# Redesigning an antibody Fv against a bacterial NifU domain

The target was a bacterial NIF system FeS cluster assembly protein, represented by a sequence containing its NifU C-terminal domain. The site spanned two helices and neighbouring loops, a largely nonpolar surface with a few charged side chains.

Target sequence: MELNQKVKKIIDGVRPAVQADGGDVELVDVNAQTGVVTVRLHGACVGCALADITVHAGLEQRLRKSIPEITAVKVTA

Starting Fv: VH: EVQLQQSGGELAKPGASVKMSCKSSGYTFAYRIMHWAKQAAGAGLEWIGYIYPVFDFTAYNAAFKGKATLAADKSSSTAYMAAAALTSEDSAVYYCAREKQSALDYWGQGTTLTVSS VL: DVLMTQAPLTLPVSLGDQASISCRSSQALSNEYGISLLEWYLQKPGQSPALLIYKASNRYSGVPDRFSGSGSGTDFTLKISRVEAEDLGVYYCFQSQHIPFTFGGGTKLEIK

The two are predicted to dock like this:
Amino acid sequence: MELNQKVKKIIDGVRPAVQADGGDVELVDVNAQTGVVTVRLHGACVGCALADITVHAGLEQRLRKSIPEITAVKVTA
Amino acid sequence: EVQLQQSGGELAKPGASVKMSCKSSGYTFAYRIMHWAKQAAGAGLEWIGYIYPVFDFTAYNAAFKGKATLAADKSSSTAYMAAAALTSEDSAVYYCAREKQSALDYWGQGTTLTVSS
Amino acid sequence: DVLMTQAPLTLPVSLGDQASISCRSSQALSNEYGISLLEWYLQKPGQSPALLIYKASNRYSGVPDRFSGSGSGTDFTLKISRVEAEDLGVYYCFQSQHIPFTFGGGTKLEIK
């Protein structure tokens, strides 16, 4: 399974939880050379410090634990 | 109906550890952040930390790092807080509280911990 | 840490009075959207805290309209237009914008 498919599968697995709180996570890019995943956060609570910080940190932790090639998650506007 | 049912009161000796629970119902447990707070007798509320079960992600008030450990069991819809190396200063009521859109909209009934002197 | 200072510590009232409780934060609670993650909770005697106000001014579902929250930046106020017996207890402000999240010291609303 290619790297971007592995990342997408994990993101799709957590999206229902984020969507239940009125938000969403969009996969923007997976850089196979650096291991950096770029996502965009959406939702009614965009700019709520806790929700955005927690989804960002929680997703990074989950991806790095599950996919050794992943080094970081970036959030883009 | 959302409910948070906390475990019964605990009596502990200094130096011991305890583990208390917060069982949720009426919503999808894994999808909401669960907070924990402490209220010592005659005192105000102090935020301990939270867990986001879908990510198994925790964050702590630095004052409680090394003291408190938060965990979640998604299969039983139960959050746990363990406290170690207990002293009389740990005697308090401990609350779990669910977060929805950055507010703590449901609270458990509290678990009273008494650490003997 | 963000220090949350409430005043007064004790607020004696007669039933039917207006009550006003202040909460001041040691740093601003506005995000880039102008939203302050500031909440008010009431803890009635022998009960768990209950949410009254979120995002500084939004009344939680089921909270009577005699409760109103206002303020921004560092200064926040909870008002009760006509105090009823069921309003007695300790009021806490709480900020959930900066980790660690912090409560105010509480304001006890009691009958004269």
């Amino acid at each position: 399974m290619e790297l971007n498919q592995k990342v997408k599968k994990i993101i799709d697995g957590v999206r229902p939880a984020v969507q239940a709180d009125g938000g969403d996570v969009e996969l923007v890019d997976v850089n196979a050379q650096t291991g950096v995943v770029t996502v965009r956060l959406h939702g009614a609570c965009v700019g709520c410090a806790l929700a955005d910080i927690t989804v960002h940190a929680g997703l990074e932790q989950r991806l790095r634990k599950s996919i050794p090639e992943i080094t970081a998650v970036k959030v883009t506007a | 109906e959302v409910q948070l049912q906390q475990s019964g009161g605990e009596l502990a000796k200094p130096g011991a550890s305890v583990k208390m629970s917060c069982k949720s119902s009426g919503y999808t447990f894994a999808y909401r952040i669960m907070h924990w707070a402490k209220q010592a007798a005659g005192a105000g509320l102090e935020w301990i930390g939270y867990i986001y079960p879908v990510f198994d992600f925790t964050a702590y008030n630095a004052a409680f790092k090394g003291k408190a450990t938060l965990a979640a069991d998604k299969s039983s819809s139960t959050a746990y807080m363990a406290a170690a190396a207990l002293t009389s200063e740990d005697s308090a009521v401990y609350y779990c509280a669910r977060e929805k859109q950055s507010a703590l909209d449901y609270w458990g009934q509290g678990t009273t911990l008494t650490v003997s002197s | 840490d963000v220090l949350m200072t409430q005043a007064p510590l004790t607020l004696p009232v007669s039933l039917g009075d207006q009550a006003s409780i202040s909460c001041r934060s040691s740093q601003a609670l506005s995000n880039e959207y102008g939203i302050s993650l500031l909440e008010w909770y009431l803890q009635k005697p022998g009960q768990s805290p209950a949410l009254l106000i979120y995002k500084a001014s939004n009344r939680y579902s089921g909270v009577p309209d005699r409760f109103s929250g206002s303020g921004s930046g560092t200064d926040f106020t909870l008002k009760i237009s006509r105090v009823e017996a069921e309003d007695l207890g300790v009021y806490y402000c709480f900020q959930s914008q900066h980790i660690p999240f912090t409560f105010g010291g509480g304001t006890k609303l009691e009958i004269k």

Nothing was measured experimentally: all structures and binding effects were computed. Numbering is sequential along each chain. Binder residues carry a VH or VL label, and unlabelled residues belong to the target.

## Trial 1: VH R32H/V54I/F57Y/K100R

Placed in the starting design, VH R32H/V54I/F57Y/K100R shifted predicted binding favourably. VH Arg32 had formed a salt bridge with Asp21 and a hydrogen bond to the Ala20 backbone. The histidine simply packed on Ala20, while VH Arg100, replacing a lysine that grazed Asp21, took over the backbone bond. VH Ile54 kept its main-chain bond to Arg62 but lost the valine's packing on Val14 and Ala17.

The pose also moved. VH Tyr57 lay on Ile53 and Ala57, where the phenylalanine had covered Thr54, Ala57 and Gly58. VH Tyr50 gave up Leu50 and its hydrogen bond to Thr54 for Ile53, and VH Tyr52 settled on Leu50 and Ile53. Gathering aromatic rings around these aliphatic residues may have helped, though no replacement could be credited alone. This became the current lead.

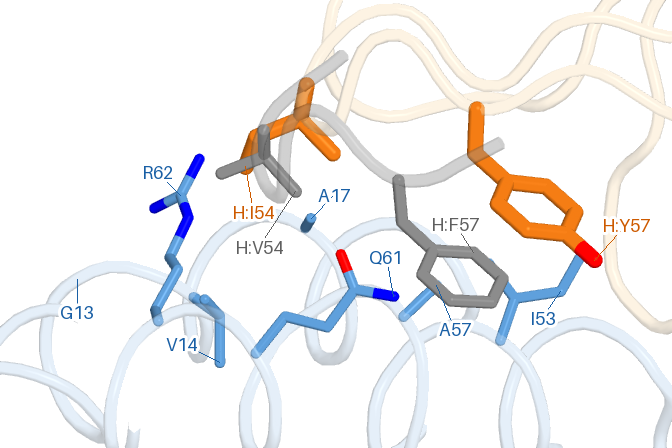
VH F57Y and V54I near target Val14, Ile53, Ala57 and Arg62, with old side chains gray, new ones orange and target residues blue. In every panel, a dashed line is a polar contact in that particular model; a bond that most other predictions lack is treated as absent in the text.

## Trial 2: VL L37F/F101Y

The current lead was altered by VL L37F/F101Y, and its predicted grip tightened. VL Leu37 had only brushed Gly47, whereas phenylalanine packed on Cys48. VL Tyr101 just reached Ala49, where its predecessor had no stable contact. A ring against the polarisable cysteine sulfur was a plausible source of the gain, but neither replacement was isolated. Both were carried forward.

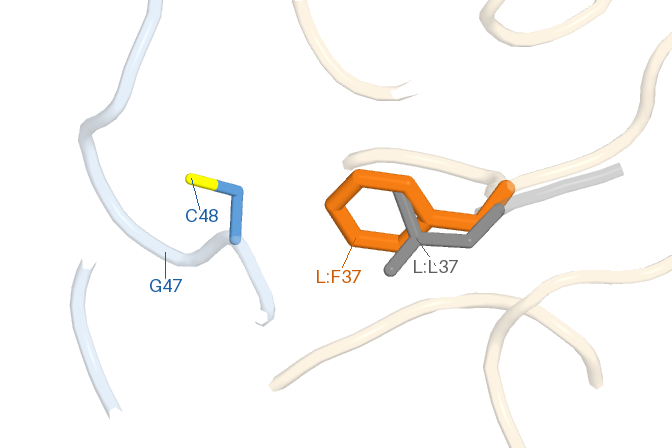
VL L37F beside target Gly47 and Cys48.

## Trial 3: VH I33V/F55Y and VL F37W/Y101R

Against the current lead, VH I33V/F55Y with VL F37W/Y101R was predicted to be weaker. The shorter VH Val33 lost Leu50 and only skimmed Ile53. VH Tyr55 kept Gly58 and Arg62 but exchanged Val14 and Thr54 for Ala57, perhaps because its hydroxyl suited that nonpolar spot poorly. VL Trp37 added Gly47 to Cys48, and VL Arg101 remained marginal at Ala49. The current lead stayed.

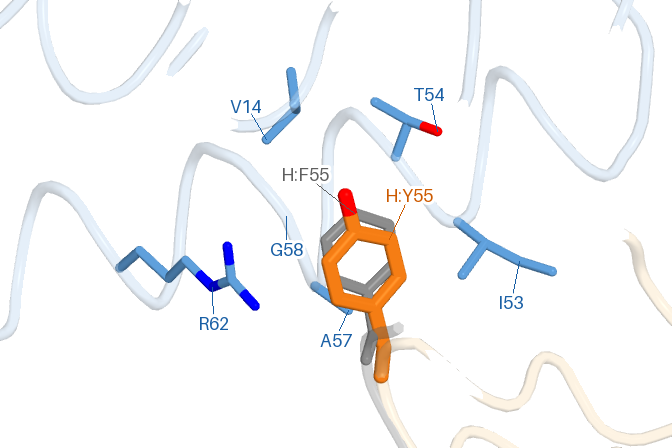
VH F55Y among target Val14, Thr54, Ala57, Gly58 and Arg62.

## Trial 4: VH H32M/I33V/Q101N and VL I35F

Once VH H32M/I33V/Q101N and VL I35F were introduced, the Fv became a much weaker binder in the model. VH Asn101, a methylene shorter than glutamine, kept the main-chain bond to Asp21 and contact with Ala44 but stopped packing on Asp21. VH Met32 still met Ala20, VH Val33 met Leu50, and VL Phe35 grazed Val46 as before. These small differences did not explain so large a loss.

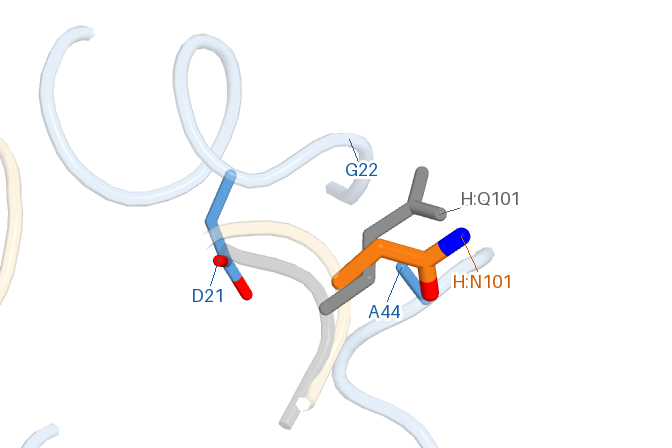
VH Q101N beside target Asp21, Gly22 and Ala44.

## Trial 5: VH Y31I/I33Y/Q101H/S102I

Introduced into the current lead, VH Y31I/I33Y/Q101H/S102I was a major setback for predicted binding. No reliable pose emerged, so new contacts could not be read. The set removed the VH Tyr31 ring from Pro16, Ala17 and Ala20, and the VH glutamine from Asp21 and Ala44. It also added bulk near Leu50 and Cys48, possibly crowding the interface.

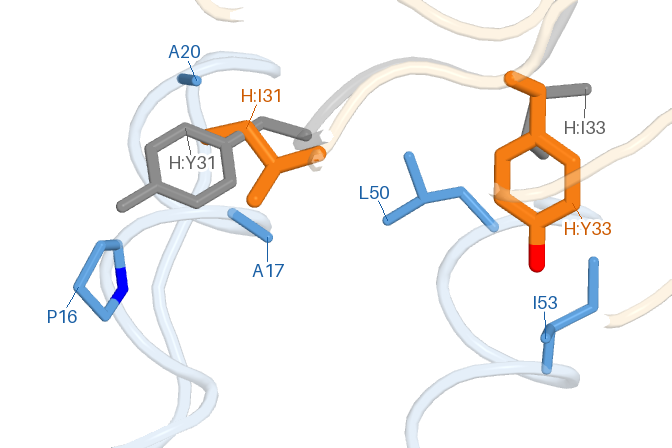
VH I33Y and Y31I laid onto the earlier pose, near target Pro16, Ala17, Ala20, Leu50 and Ile53.

## Trial 6: VH Y50H/F55Y/Q101I and VL Y33Q

With VH Y50H/F55Y/Q101I and VL Y33Q, the modelled interaction was strongly disfavoured. The Fv docked differently. VH His50 hydrogen-bonded to Gln61 instead of packing on Ile53, and VH Tyr55 bonded to His56 and Glu60. VH Ile101 had no lasting contact, while VL residue 33 left Val46 and Gly47 for Lys6. The new polar bonds apparently could not repay the lost packing.

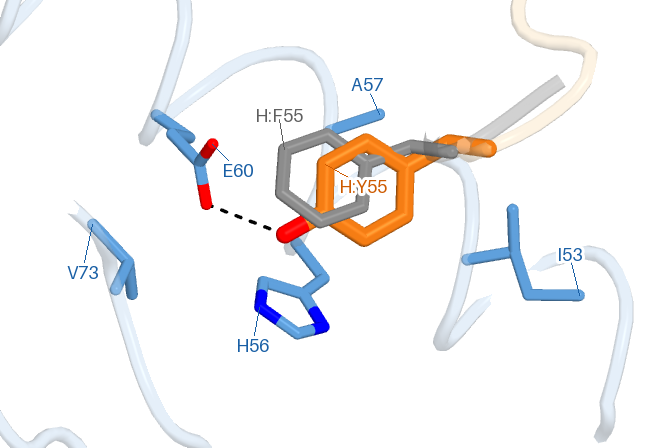
VH F55Y near target His56, Ala57 and Glu60, with the old binder laid onto the new pose.

## Trial 7: VH Y57W/Q101K

VH Y57W/Q101K shifted predicted binding sharply for the worse, leaving no trustworthy pose. Tryptophan may have been too large for the tyrosine's place on Ile53 and Ala57. Lysine might have seemed a natural partner for Asp21, but the glutamine had packed there and bonded through its main chain. Either replacement could have been responsible.

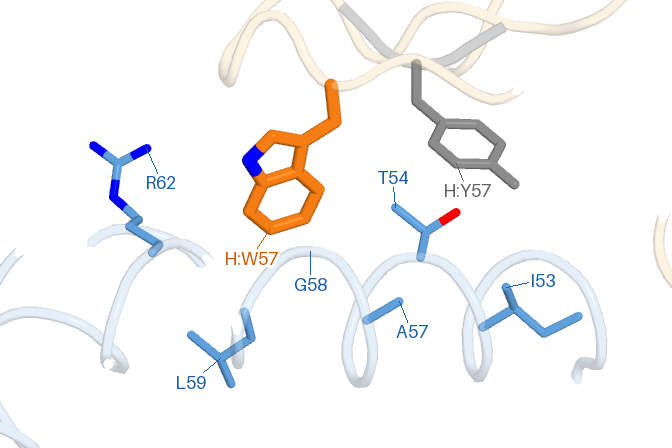
VH Y57W near target Ile53, Thr54, Ala57 and Gly58.

## Trial 8: VH Y50F and VL I35Y

The binder was altered by VH Y50F and VL I35Y, and its computed grip loosened greatly. VH Phe50 still packed on Ile53, and VL Tyr35, like the isoleucine, scarcely reached Val46. The contacts offered no explanation, and the missing hydroxyl could not be separated from the added VL ring.

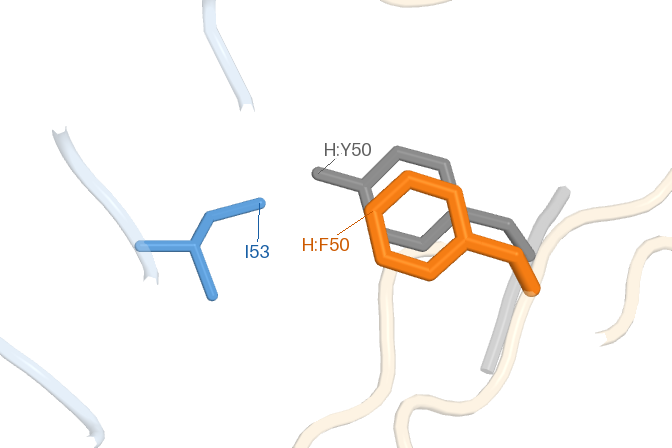
VH Y50F against target Ile53.

## Trial 9: VH Y31V

Compared with the current lead, VH Y31V was predicted to be far weaker. Valine still touched Pro16, Ala17 and Ala20, although VH Gln101 lost Ala44. This single replacement suggested that reaching the patch was not enough: a small branched side chain probably covered it less well than a flat ring.

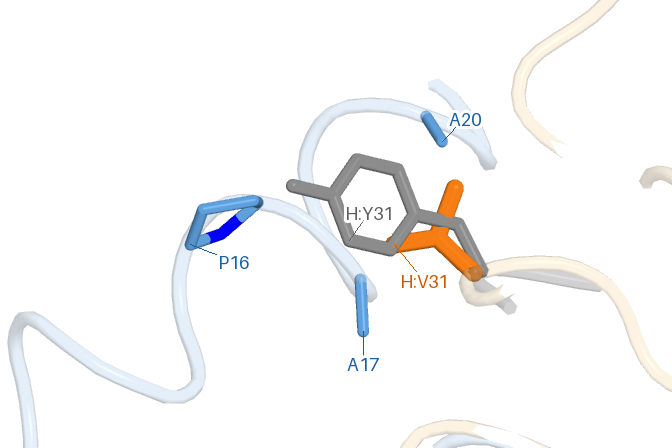
VH Y31V against target Pro16, Ala17 and Ala20.

## Trial 10: VH S102N

Once VH S102N was introduced, the Fv was expected to bind far more weakly. Asparagine packed on Cys48, which serine had only brushed, but VH Phe55 lost Thr54 and VH Gln101 lost Ala44. The larger polar group may have wedged against the cysteine loop and disturbed the fit elsewhere.

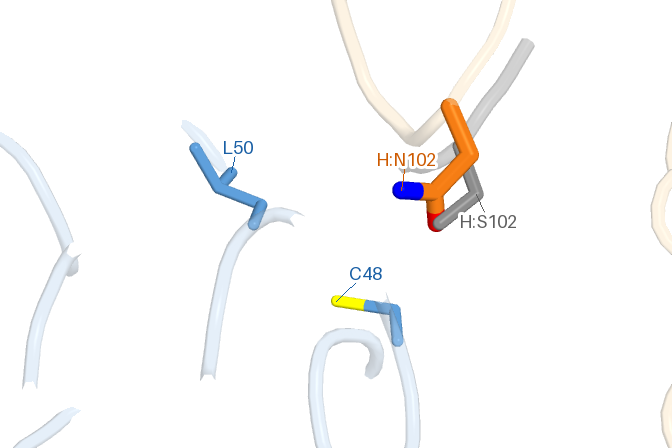
VH S102N beside target Cys48 and Leu50.

## Trial 11: VL N31R/Y33M/I35F/F37L

In the current lead, VL N31R/Y33M/I35F/F37L was a roughly neutral change for predicted binding. VL Arg31 lost the asparagine's hydrogen bond to the Gly47 backbone, and VL Leu37 retained little contact with Cys48. However, VL Met33 exchanged Gly47 for Cys45 while keeping Val46, and VL Phe35 also packed on Cys45. VH Ile33 and VH Tyr50 gained Ala49. Fresh nonpolar contacts seemed to offset the losses, and the variant was not adopted.

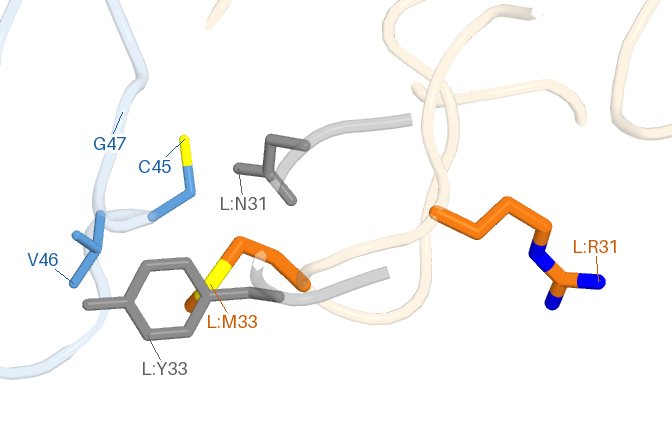
VL Y33M and N31R beside target Cys45, Val46 and Gly47.

## Trial 12: VH Y31D/Y57F/R100K and VL F37L

With VH Y31D/Y57F/R100K and VL F37L, computed binding was heavily disfavoured, and no dependable pose was found. Three replacements restored starting residues that faced Ile53 and Ala57, Ala20, and Cys48 in the current lead's pose. The fourth put a carboxylate in place of the ring on Pro16, Ala17 and Ala20, where shedding water would probably have been costly.

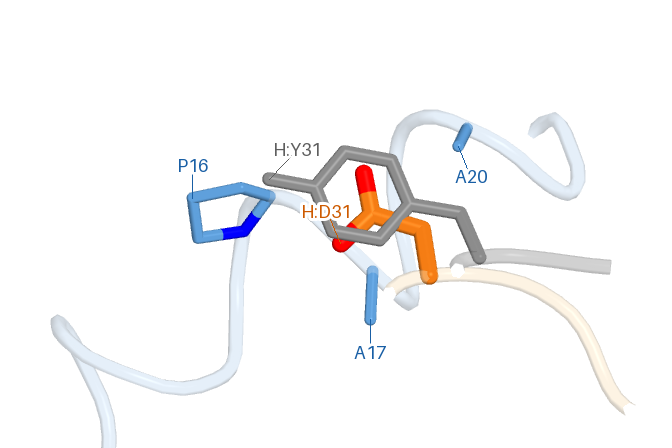
VH Y31D near target Pro16, Ala17 and Ala20.

## Trial 13: VH Y31V/F55Q

VH Y31V/F55Q moved predicted binding far in the unfavourable direction. Unlike VH Y31V alone, it gave no credible pose. That difference hinted that flexible, polar glutamine was a poor substitute for the phenylalanine lying across Val14, Thr54, Gly58 and Arg62.

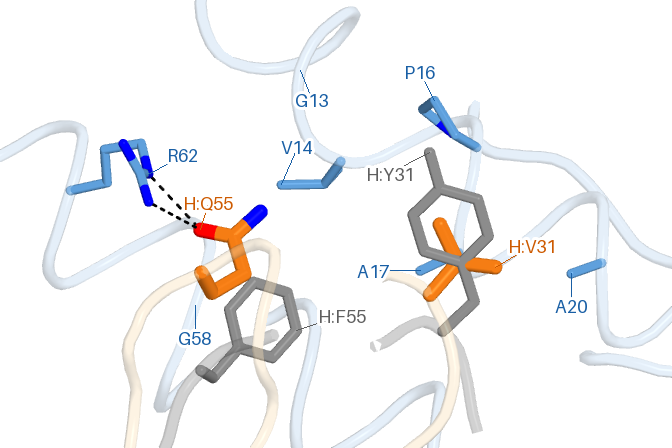
VH F55Q and Y31V near target Val14, Pro16, Ala17, Ala20, Gly58 and Arg62.

## Trial 14: VH Q101A and VL F37M

The current lead was altered by VH Q101A and VL F37M, and its modelled grip loosened. Alanine kept the main-chain bond to Asp21 but was too short to pack on Asp21 or Ala44. Methionine did not hold the ring's contact with Cys48. Either loss could have contributed, and both replacements were dropped.

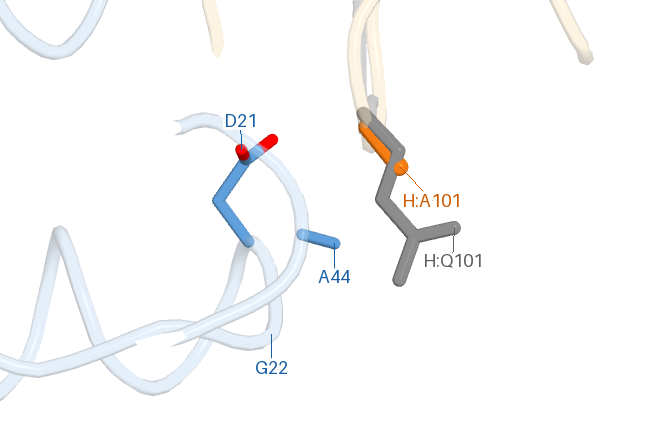
VH Q101A beside target Asp21, Gly22 and Ala44.

## Trial 15: VL Q97R

Against the current lead, VL Q97R was predicted to be stronger. Neither glutamine nor arginine made steady contact with the target, but VH Gln101 gained a hydrogen bond to the Asp21 backbone. The effect was presumably indirect, perhaps through the positioning of neighbouring loops. This became the current lead.

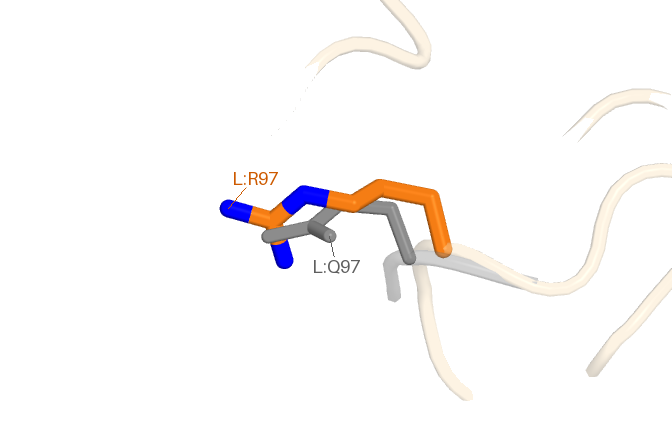
VL Q97R, with no target residue close enough to be drawn.

## Trial 16: VH Y31F

Once VH Y31F was introduced, predicted binding was neither appreciably tighter nor weaker. Phenylalanine covered Pro16, Ala17 and Ala20 just as tyrosine had. Together with the valine result, this implied that the ring mattered and the hydroxyl was dispensable. Tyrosine was retained.

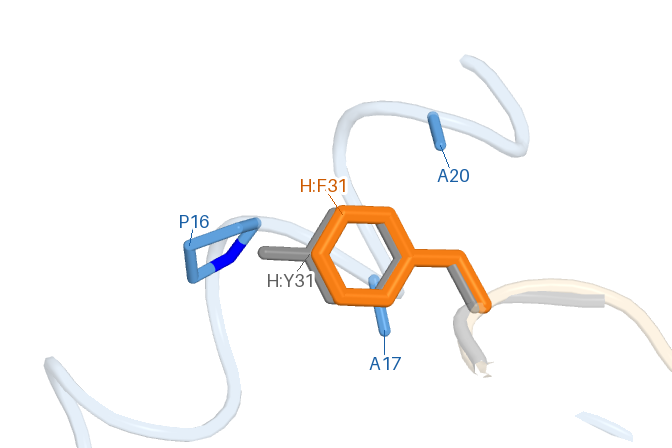
VH Y31F against target Pro16, Ala17 and Ala20.

## Trial 17: VH Y52L/F55D/R100L and VL N31A

VH Y52L/F55D/R100L with VL N31A was a severe setback for predicted binding, and the pose could not be assigned reliably. The set took one ring off Leu50 and Ile53 and replaced another with a charge beside Val14 and Gly58. It also removed the side chains bonding to the Ala20 and Gly47 backbones. The individual costs remained unresolved.

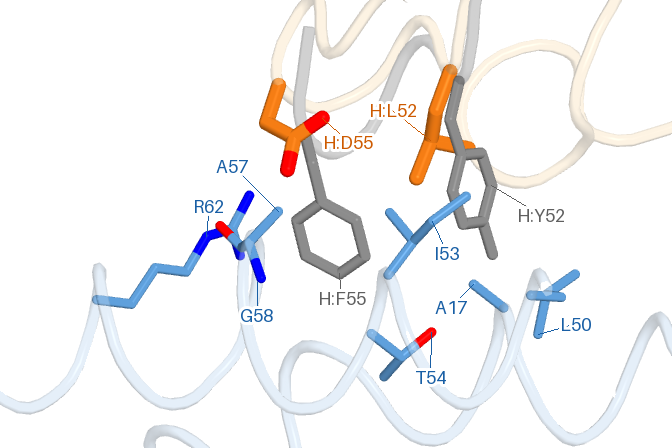
VH F55D and Y52L laid onto the earlier pose, near target Leu50, Ile53, Thr54, Gly58 and Arg62.

## The final design

The best design came from trial 15 and carried VH R32H/V54I/F57Y/K100R and VL L37F/Q97R/F101Y. It was predicted to bind far better than the starting Fv, with a confidently modelled interface.

Final Fv: VH: EVQLQQSGGELAKPGASVKMSCKSSGYTFAYHIMHWAKQAAGAGLEWIGYIYPIFDYTAYNAAFKGKATLAADKSSSTAYMAAAALTSEDSAVYYCARERQSALDYWGQGTTLTVSS VL: DVLMTQAPLTLPVSLGDQASISCRSSQALSNEYGISFLEWYLQKPGQSPALLIYKASNRYSGVPDRFSGSGSGTDFTLKISRVEAEDLGVYYCFQSRHIPYTFGGGTKLEIK

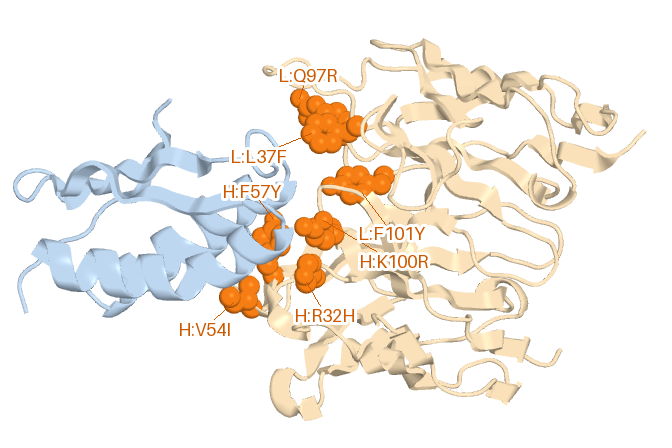
The final complex, with the target pale blue, the binder pale orange and side chains differing from the start as orange spheres.

## What this target wants from a binder

The predictions favoured aromatic rings over the helices. The clearest case was VH 31, where tyrosine or phenylalanine suited Pro16, Ala17 and Ala20. The best design also placed VH Phe55 across Val14 and Gly58, with VH Ile33 and tyrosines at VH 50, 52 and 57 around Leu50, Ile53 and Ala57, although these were never varied singly.

The favoured polar contacts involved backbone atoms: VH Arg100 to Ala20, VH Gln101 to Asp21 and the VH Ile54 main chain to Arg62. Every variant replacing VH Gln101 scored as a predicted loss, always alongside other replacements. The cysteine loop seemed more accommodating, accepting VL Asn31, Tyr33 and Phe37 or an alternative nonpolar arrangement. Arginine was favoured at VL 97 without direct contact.

The predictions argued against valine at VH 31 and asparagine at VH 102, and less directly against trading the helix-facing rings for polar or charged side chains.